# Side-chain swaps in a minibinder for a nucleotidyltransferase

The target, a nucleotidyltransferase family protein from Ignavibacteria: MDKTEIQYLLKKNMHKLESMFGVTNIGLFGSYARDENNEQSDIDIVVEVMGADLFLMASLKNYLENIFQKKVDIVRLRKNMNNLLKKRIEQNALYVR

The starting binder, 94 residues long: MKTWKERLREFLMAKSEEEVRKLYLEFLKEKGKKVPDKVADQMIKKFSKVVKKLLKFSKKKLKKIVEEVVEEADPDMDVEGVYELVKKAAKKIQ

Computed backbone of the complex, before any changes:
């Protein structure tokens, strides 16, 4: 699985991500976005949501893991997030909207 | 209105997978959300594993662990993170 397949699957599922989880924006970042991934790499996903809730975020993680059949790490964009992480995402993220 | 920490406490104090399922379905209804049954079942099973671990402790120790976990949890954490907090608190309180 490569970044093109991941972007396709995210785009294909965008309406469901919006309705089920309140996702307003979603993107790929990290090793998969840089074509530096290997078999042990987790898929790093950045999201914007209309309300943070541990149970919705955990459900979203499970949903994406079922789609990708790989472990997913989700980072929620927020104003008070770590500046280094924020810059990394801004430089590398591939949003599907 | 119930906060996500108040909800987390309720989930951690559940006494069975059936109670976890009831709480999760009530949560989805309150939020007006639907998820595929497979996703719901996976969430319920993952969280029930946490509850089963907690039920091995005495009632007194369980309450102390739950309060520490609720204090330390954050909204961007997943169920695995909650499980790790439970393990950490259980070691600390023993």

The site centres on the target helix running from Leu54 to Asn66. Around it lie Ala52 and Asp53, the stretch from Glu18 to Gly22, and two arginines, Arg76 and Arg78.

All structures and binding effects here are computed, and experiments might show something different. Each design is made from the best one so far, called the parent, and compared with it.

## Design 1: position 8

Methionine in place of Leu8 is, by prediction, a loss for binding. In the parent, this leucine in the binder's first helix rests against target Phe55. The variant cannot be placed on the target with confidence, so its contacts are unknown. Methionine is also hydrophobic, but its flexible chain may fit the ring less snugly than branched leucine. Leu8 stays.

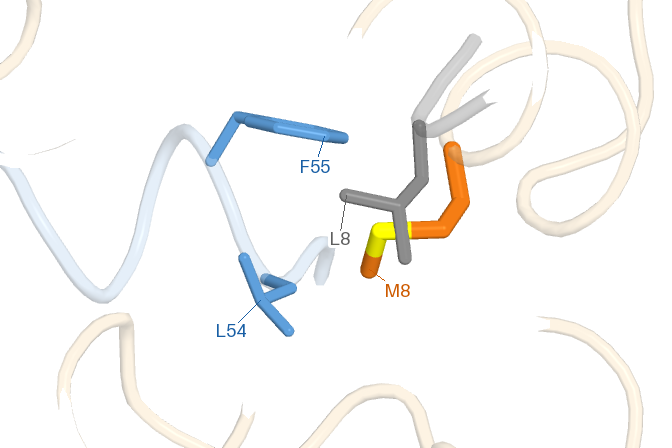
Methionine in place of Leu8 near target Leu54 and Phe55, with the old side chain gray, the new one orange and the target's residues blue. These views use one predicted model apiece and draw its polar contacts as dashes; a bond that most other predictions lack is treated as absent in the text.

## Design 2: position 42

With tyrosine in place of Gln42, the variant is expected to bind far less tightly than the parent. The glutamine, in the binder's third helix, hydrogen-bonds to target Asn66, and no reliable complex emerges with tyrosine. A bulky ring is probably a poor substitute for a slim amide that can both donate and accept hydrogen bonds. Gln42 is retained.

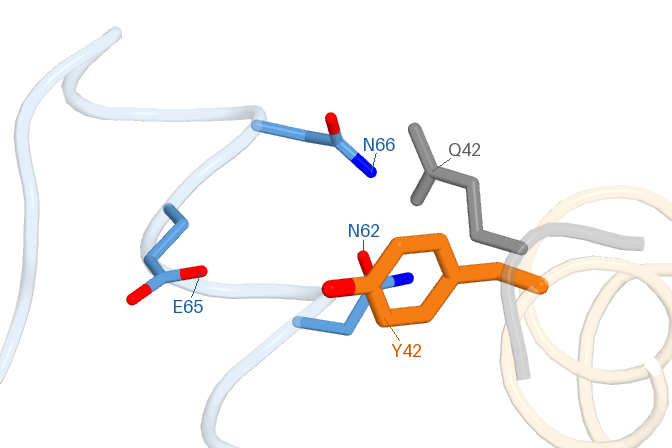
Tyrosine in place of Gln42, with target Asn62, Glu65 and Asn66.

## Design 3: positions 33, 50 and 78

This design has arginine in place of Lys33, isoleucine in place of Val50 and serine in place of Asp78. Set against the parent, it is a roughly equivalent binder in the prediction.

In a binder loop, Arg33 keeps lysine's contact with target Met20 and adds hydrogen bonds to the backbone of Glu18 and Ser19. Position 50 has no lasting target contact with either residue, while Ser78 gives up aspartate's packing and salt bridge with target Lys61. Elsewhere, binder Gln42 gains contact with Asn62, but Trp4 leaves Leu54 and Met43 leaves Ala58. Gains and losses may cancel, and none of the swaps is kept.

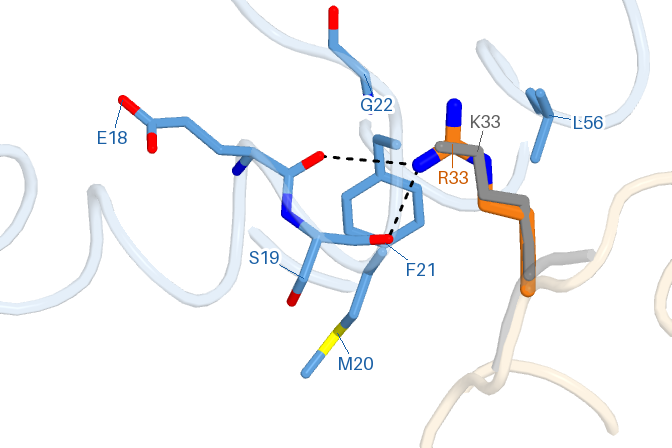
Arginine in place of Lys33, with target Glu18, Ser19 and Met20.

## Design 4: position 74

Serine in place of Asp74 makes the binder much better at binding, as modelled. Either residue at this loop position only grazes target Leu54, so direct contact does not explain the gain. Contacts shift around target Asp53, which now meets binder Trp4 and Pro75 and no longer Phe27. Removing a negative charge may ease repulsion from Asp53 or let the loop settle differently. This design becomes the parent.

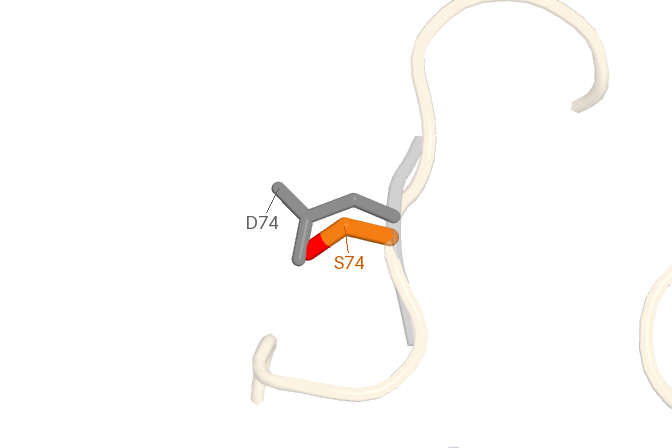
Serine in place of Asp74, with no target residue near enough to be drawn.

## Design 5: position 76

Glutamine in place of Asp76 renders the binder far less potent in the prediction. The parent's loop aspartate lies against target Arg76 and forms salt bridges with both Arg76 and Arg78. The variant has no dependable binding position. Neutral glutamine cannot balance the two positive charges, which probably accounts for the loss. Asp76 stays.

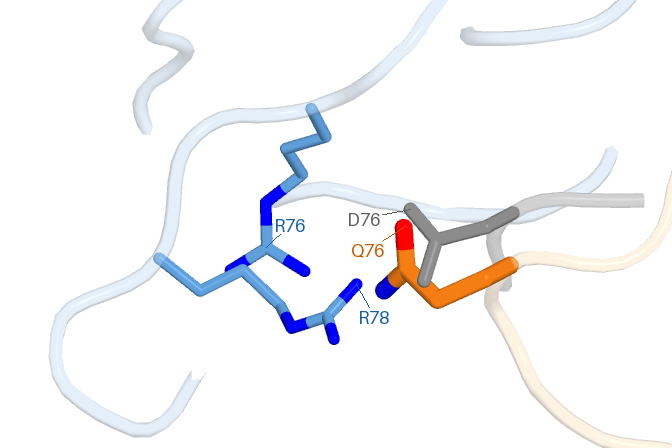
Glutamine in place of binder Asp76, with target Arg76 and Arg78.

## Design 6: position 38

Glutamate in place of Lys38 comes out as a predicted gain for binding. Both side chains lie against target Asn66, so the contacts leave the result unexplained. One possibility lies within the binder: position 38 is near the start of the third helix, where negative charge generally stabilizes helical structure. Glu38 is carried forward.

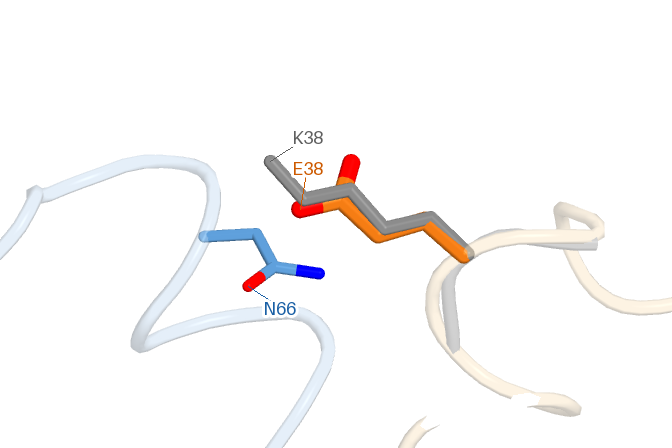
Glutamate in place of Lys38, beside target Asn66.

## Design 7: positions 33, 51 and 78

With arginine in place of Lys33, alanine in place of Val51 and serine in place of Asp78, the variant is expected to bind more tightly than the parent.

Lys33 by now touches target Met20 and hydrogen-bonds to the Ser19 backbone. Arginine does both and also reaches the Glu18 backbone. Ser78 loses the salt bridge to target Lys61 but stays against it, and position 51 makes no steady target contact before or after. Binder Trp4 gains Phe55, Gln42 and Met43 gain interactions with Asn62, and Val39 leaves Ser59.

Two of these swaps also appear in Design 3, but both the parent and the third swap differ, so no single change can take the credit. All three pass into the new parent.

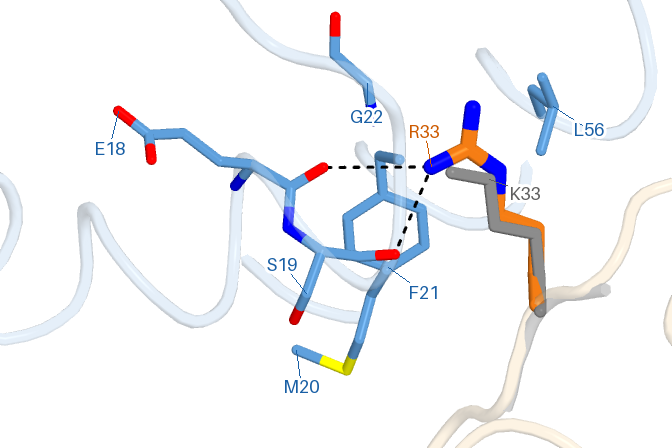
Arginine in place of Lys33, near target Glu18, Ser19, Met20 and Phe21.

## Design 8: position 4

The variant with phenylalanine in place of Trp4 is computed to be a much weaker binder than the parent. From the first helix, tryptophan covers target Asp53, Leu54 and Phe55. With phenylalanine, the complex is too uncertain to interpret. A single ring probably cannot span the surface that the larger indole covers, and Trp4 remains.

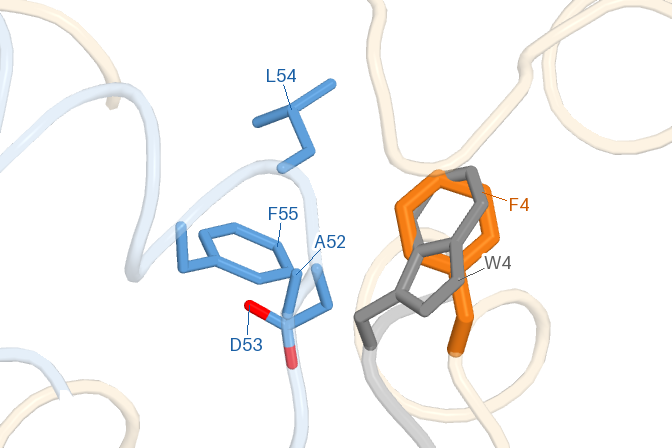
Phenylalanine in place of Trp4, with target Ala52, Asp53, Leu54 and Phe55.

## Design 9: positions 4, 24 and 34

Valine in place of Trp4, asparagine in place of Tyr24 and isoleucine in place of Lys34 together make predicted binding far worse. No trustworthy complex results. Valine is much smaller than tryptophan, and asparagine may be too short to repeat tyrosine's hydrogen bond to target Ser59. Lys34 only brushes target Met20 in the parent. Design 8 suggests that losing tryptophan could be enough, but the effects cannot be separated, and all three swaps are dropped.

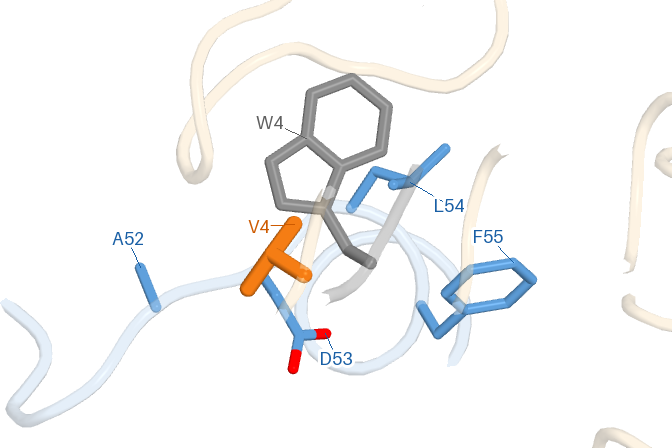
Valine in place of Trp4, with target Asp53, Leu54 and Phe55.

## Design 10: position 33

Asparagine in place of Arg33 leaves the binder less potent, as modelled. It still touches target Met20 and hydrogen-bonds to that residue's backbone, but arginine's bonds to the Glu18 and Ser19 backbone are gone. The shorter side chain seems unable to reach them. Arg33 stays.

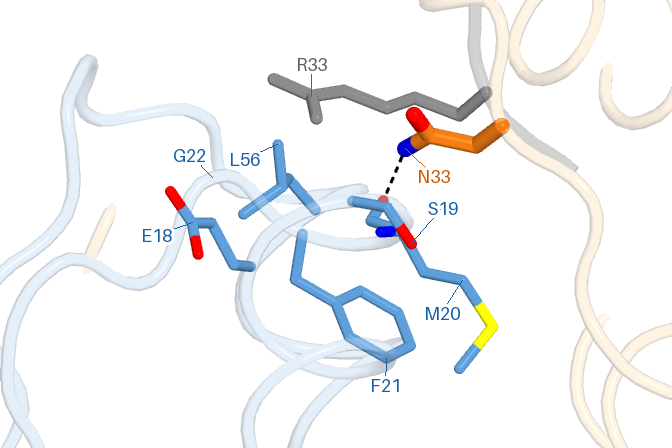
Asparagine in place of Arg33, with target Glu18, Ser19 and Met20.

## Design 11: position 33

Glutamate in place of Arg33 is a predicted loss for binding. It forms a salt bridge with target Lys16 and lies against Ser19 and Met20, but lacks arginine's backbone hydrogen bonds. Binder Val35 shifts from Phe21 to Met20, Pro36 leaves Tyr63, and Trp4 leaves Phe55. The new charge pair apparently does not repay these losses, and the parent stands.

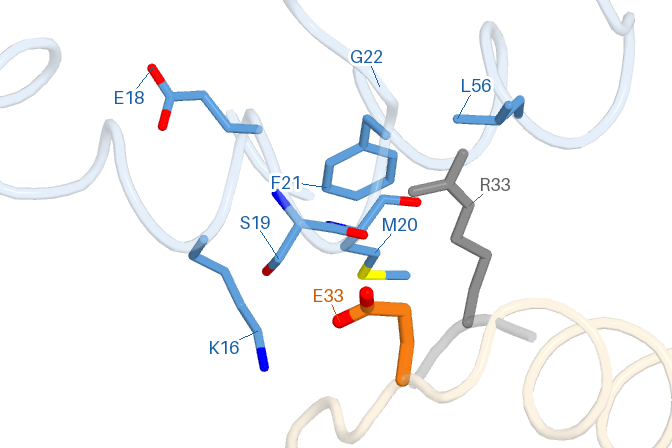
Glutamate in place of Arg33, with target Lys16, Glu18, Ser19 and Met20.

## Design 12: position 33

With aspartate in place of Arg33, the model expects looser binding than the parent's. Aspartate hydrogen-bonds to target Ser19 and touches Met20, but misses Glu18, and binder Ser78 loses contact with Lys61. All three replacements preserve the Met20 contact, so arginine's advantage probably lies in its long reach and its ability to donate hydrogen bonds to neighbouring backbone carbonyls. Arg33 is kept.

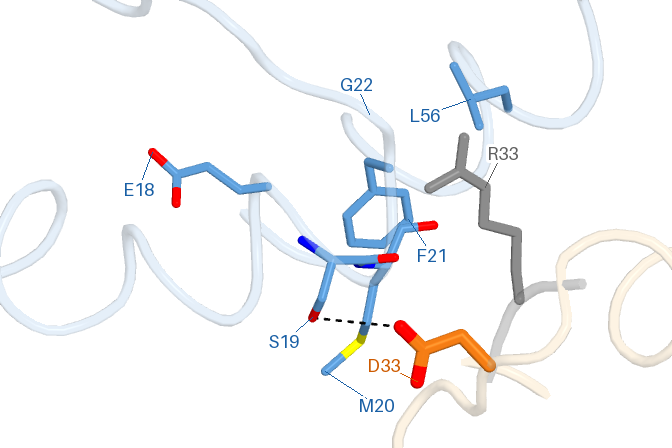
Aspartate in place of Arg33, with target Glu18, Ser19 and Met20.

## Design 13: positions 31, 42 and 47

This design puts asparagine in place of Lys31, leucine in place of Gln42 and histidine in place of Phe47. It is predicted to be a far weaker binder than the parent, and its placement on the target is uncertain.

Asparagine lacks the charge for lysine's salt bridge to target Asp53. Leucine cannot make glutamine's hydrogen bonds to Asn62 and Asn66, and histidine offers Phe55 a more polar partner than phenylalanine. Any of these could contribute, and none is adopted.

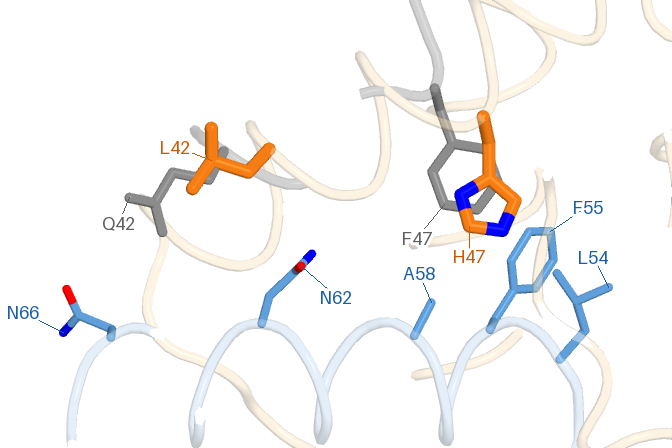
Histidine in place of Phe47 and leucine in place of Gln42, with target Phe55, Ala58, Asn62 and Asn66.

## Design 14: position 82

Isoleucine in place of Val82 makes little difference to computed binding. Valine, in the binder's fifth helix, just skims target Leu54, whereas the larger isoleucine packs against it. The added contact may be too peripheral to matter, and Val82 stays.

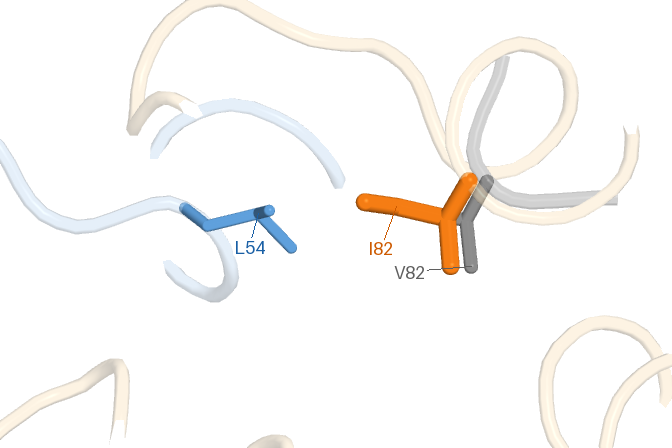
Isoleucine in place of Val82, beside target Leu54.

## Design 15: positions 7, 43 and 75

Phenylalanine in place of Arg7, alanine in place of Met43 and glutamate in place of Pro75 render the binder much less potent by prediction. The variant finds no convincing fit.

In the parent, Arg7 lies against target Phe55, Met43 covers Ala58, Ser59 and Asn62, and Pro75 meets Ala52 and Asp53. A rigid ring may not fit where arginine does, alanine could leave a cavity, and glutamate could repel Asp53. These causes cannot be told apart, and the parent is unchanged.

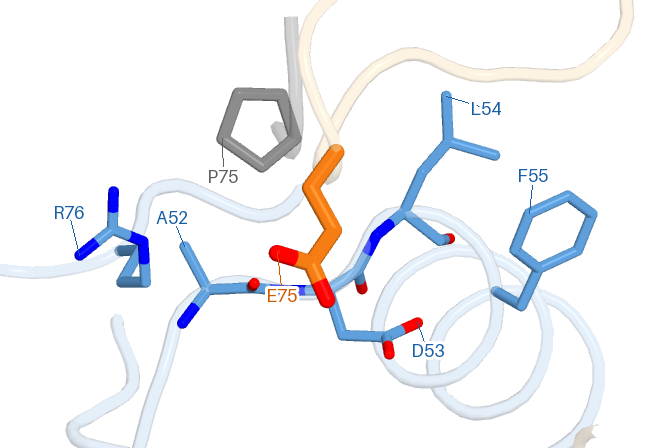
Glutamate in place of Pro75, with the variant laid onto the parent's pose near target Ala52, Asp53 and Arg76.

## Design 16: position 41

Glutamate in place of Asp41 is essentially neutral for predicted binding. Neither residue at this third-helix position holds a contact with the target, and the charge is conserved, so little effect is unsurprising. Asp41 remains.

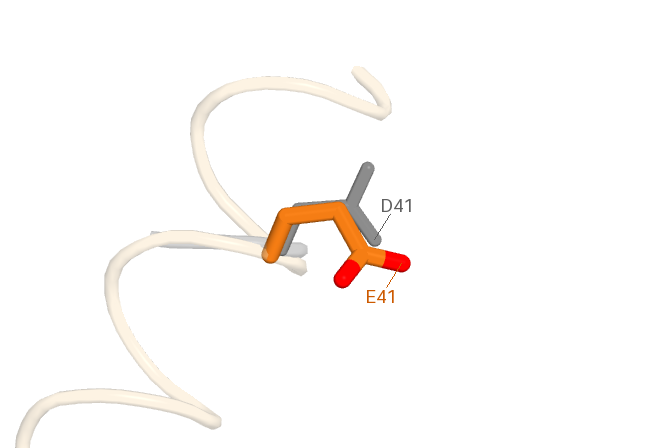
Glutamate in place of Asp41, with no target residue close enough to be shown.

## The resulting binder

The best overall is Design 7: MKTWKERLREFLMAKSEEEVRKLYLEFLKEKGRKVPDEVADQMIKKFSKVAKKLLKFSKKKLKKIVEEVVEEASPDMSVEGVYELVKKAAKKIQ

It differs from the start at Arg33, Glu38, Ala51, Ser74 and Ser78. It is predicted to bind far better than the starting binder, and its interface is modelled with confidence.

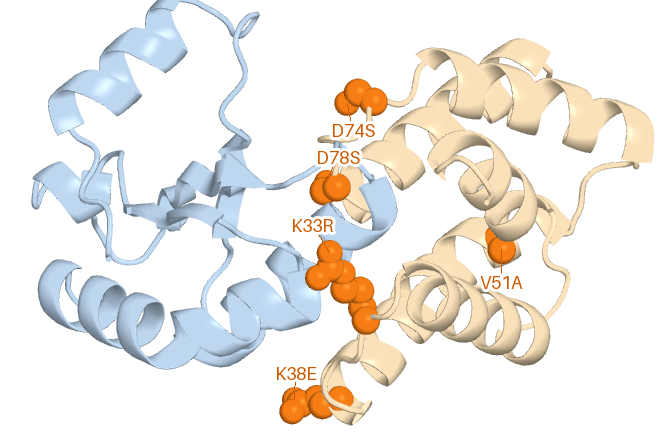
The final complex, with the target pale blue, the binder pale orange and the side chains that differ from the start as orange spheres.

## What this target wants from a binder

The predictions favor close packing around target Phe55, supplied by binder Trp4, Arg7, Leu8, Phe11, Phe27 and Phe47. Single swaps support a large aromatic at position 4 and leucine at position 8. Binder Met43 extends the packing along the target helix, while Val35, Pro36 and Val39 cover the patch formed by target Met20, Phe21 and Tyr63.

Around this core, they favor matched polar groups: an acid at binder position 76 for the two target arginines, glutamine at 42 for Asn62 and Asn66, and arginine at 33 for the Glu18 and Ser19 backbone. Binder Lys31 pairs with Asp53, Lys46 with Glu65 and Tyr24 with Ser59, though none is tested alone. Serine is preferred to aspartate at 74, and glutamate to lysine at 38, for reasons the contacts do not settle.

The predictions argue against shrinking Trp4, neutralizing Asp76, putting tyrosine at 42, or placing a shorter or acidic residue at 33. An added contact, as at position 82, does not by itself improve predicted binding.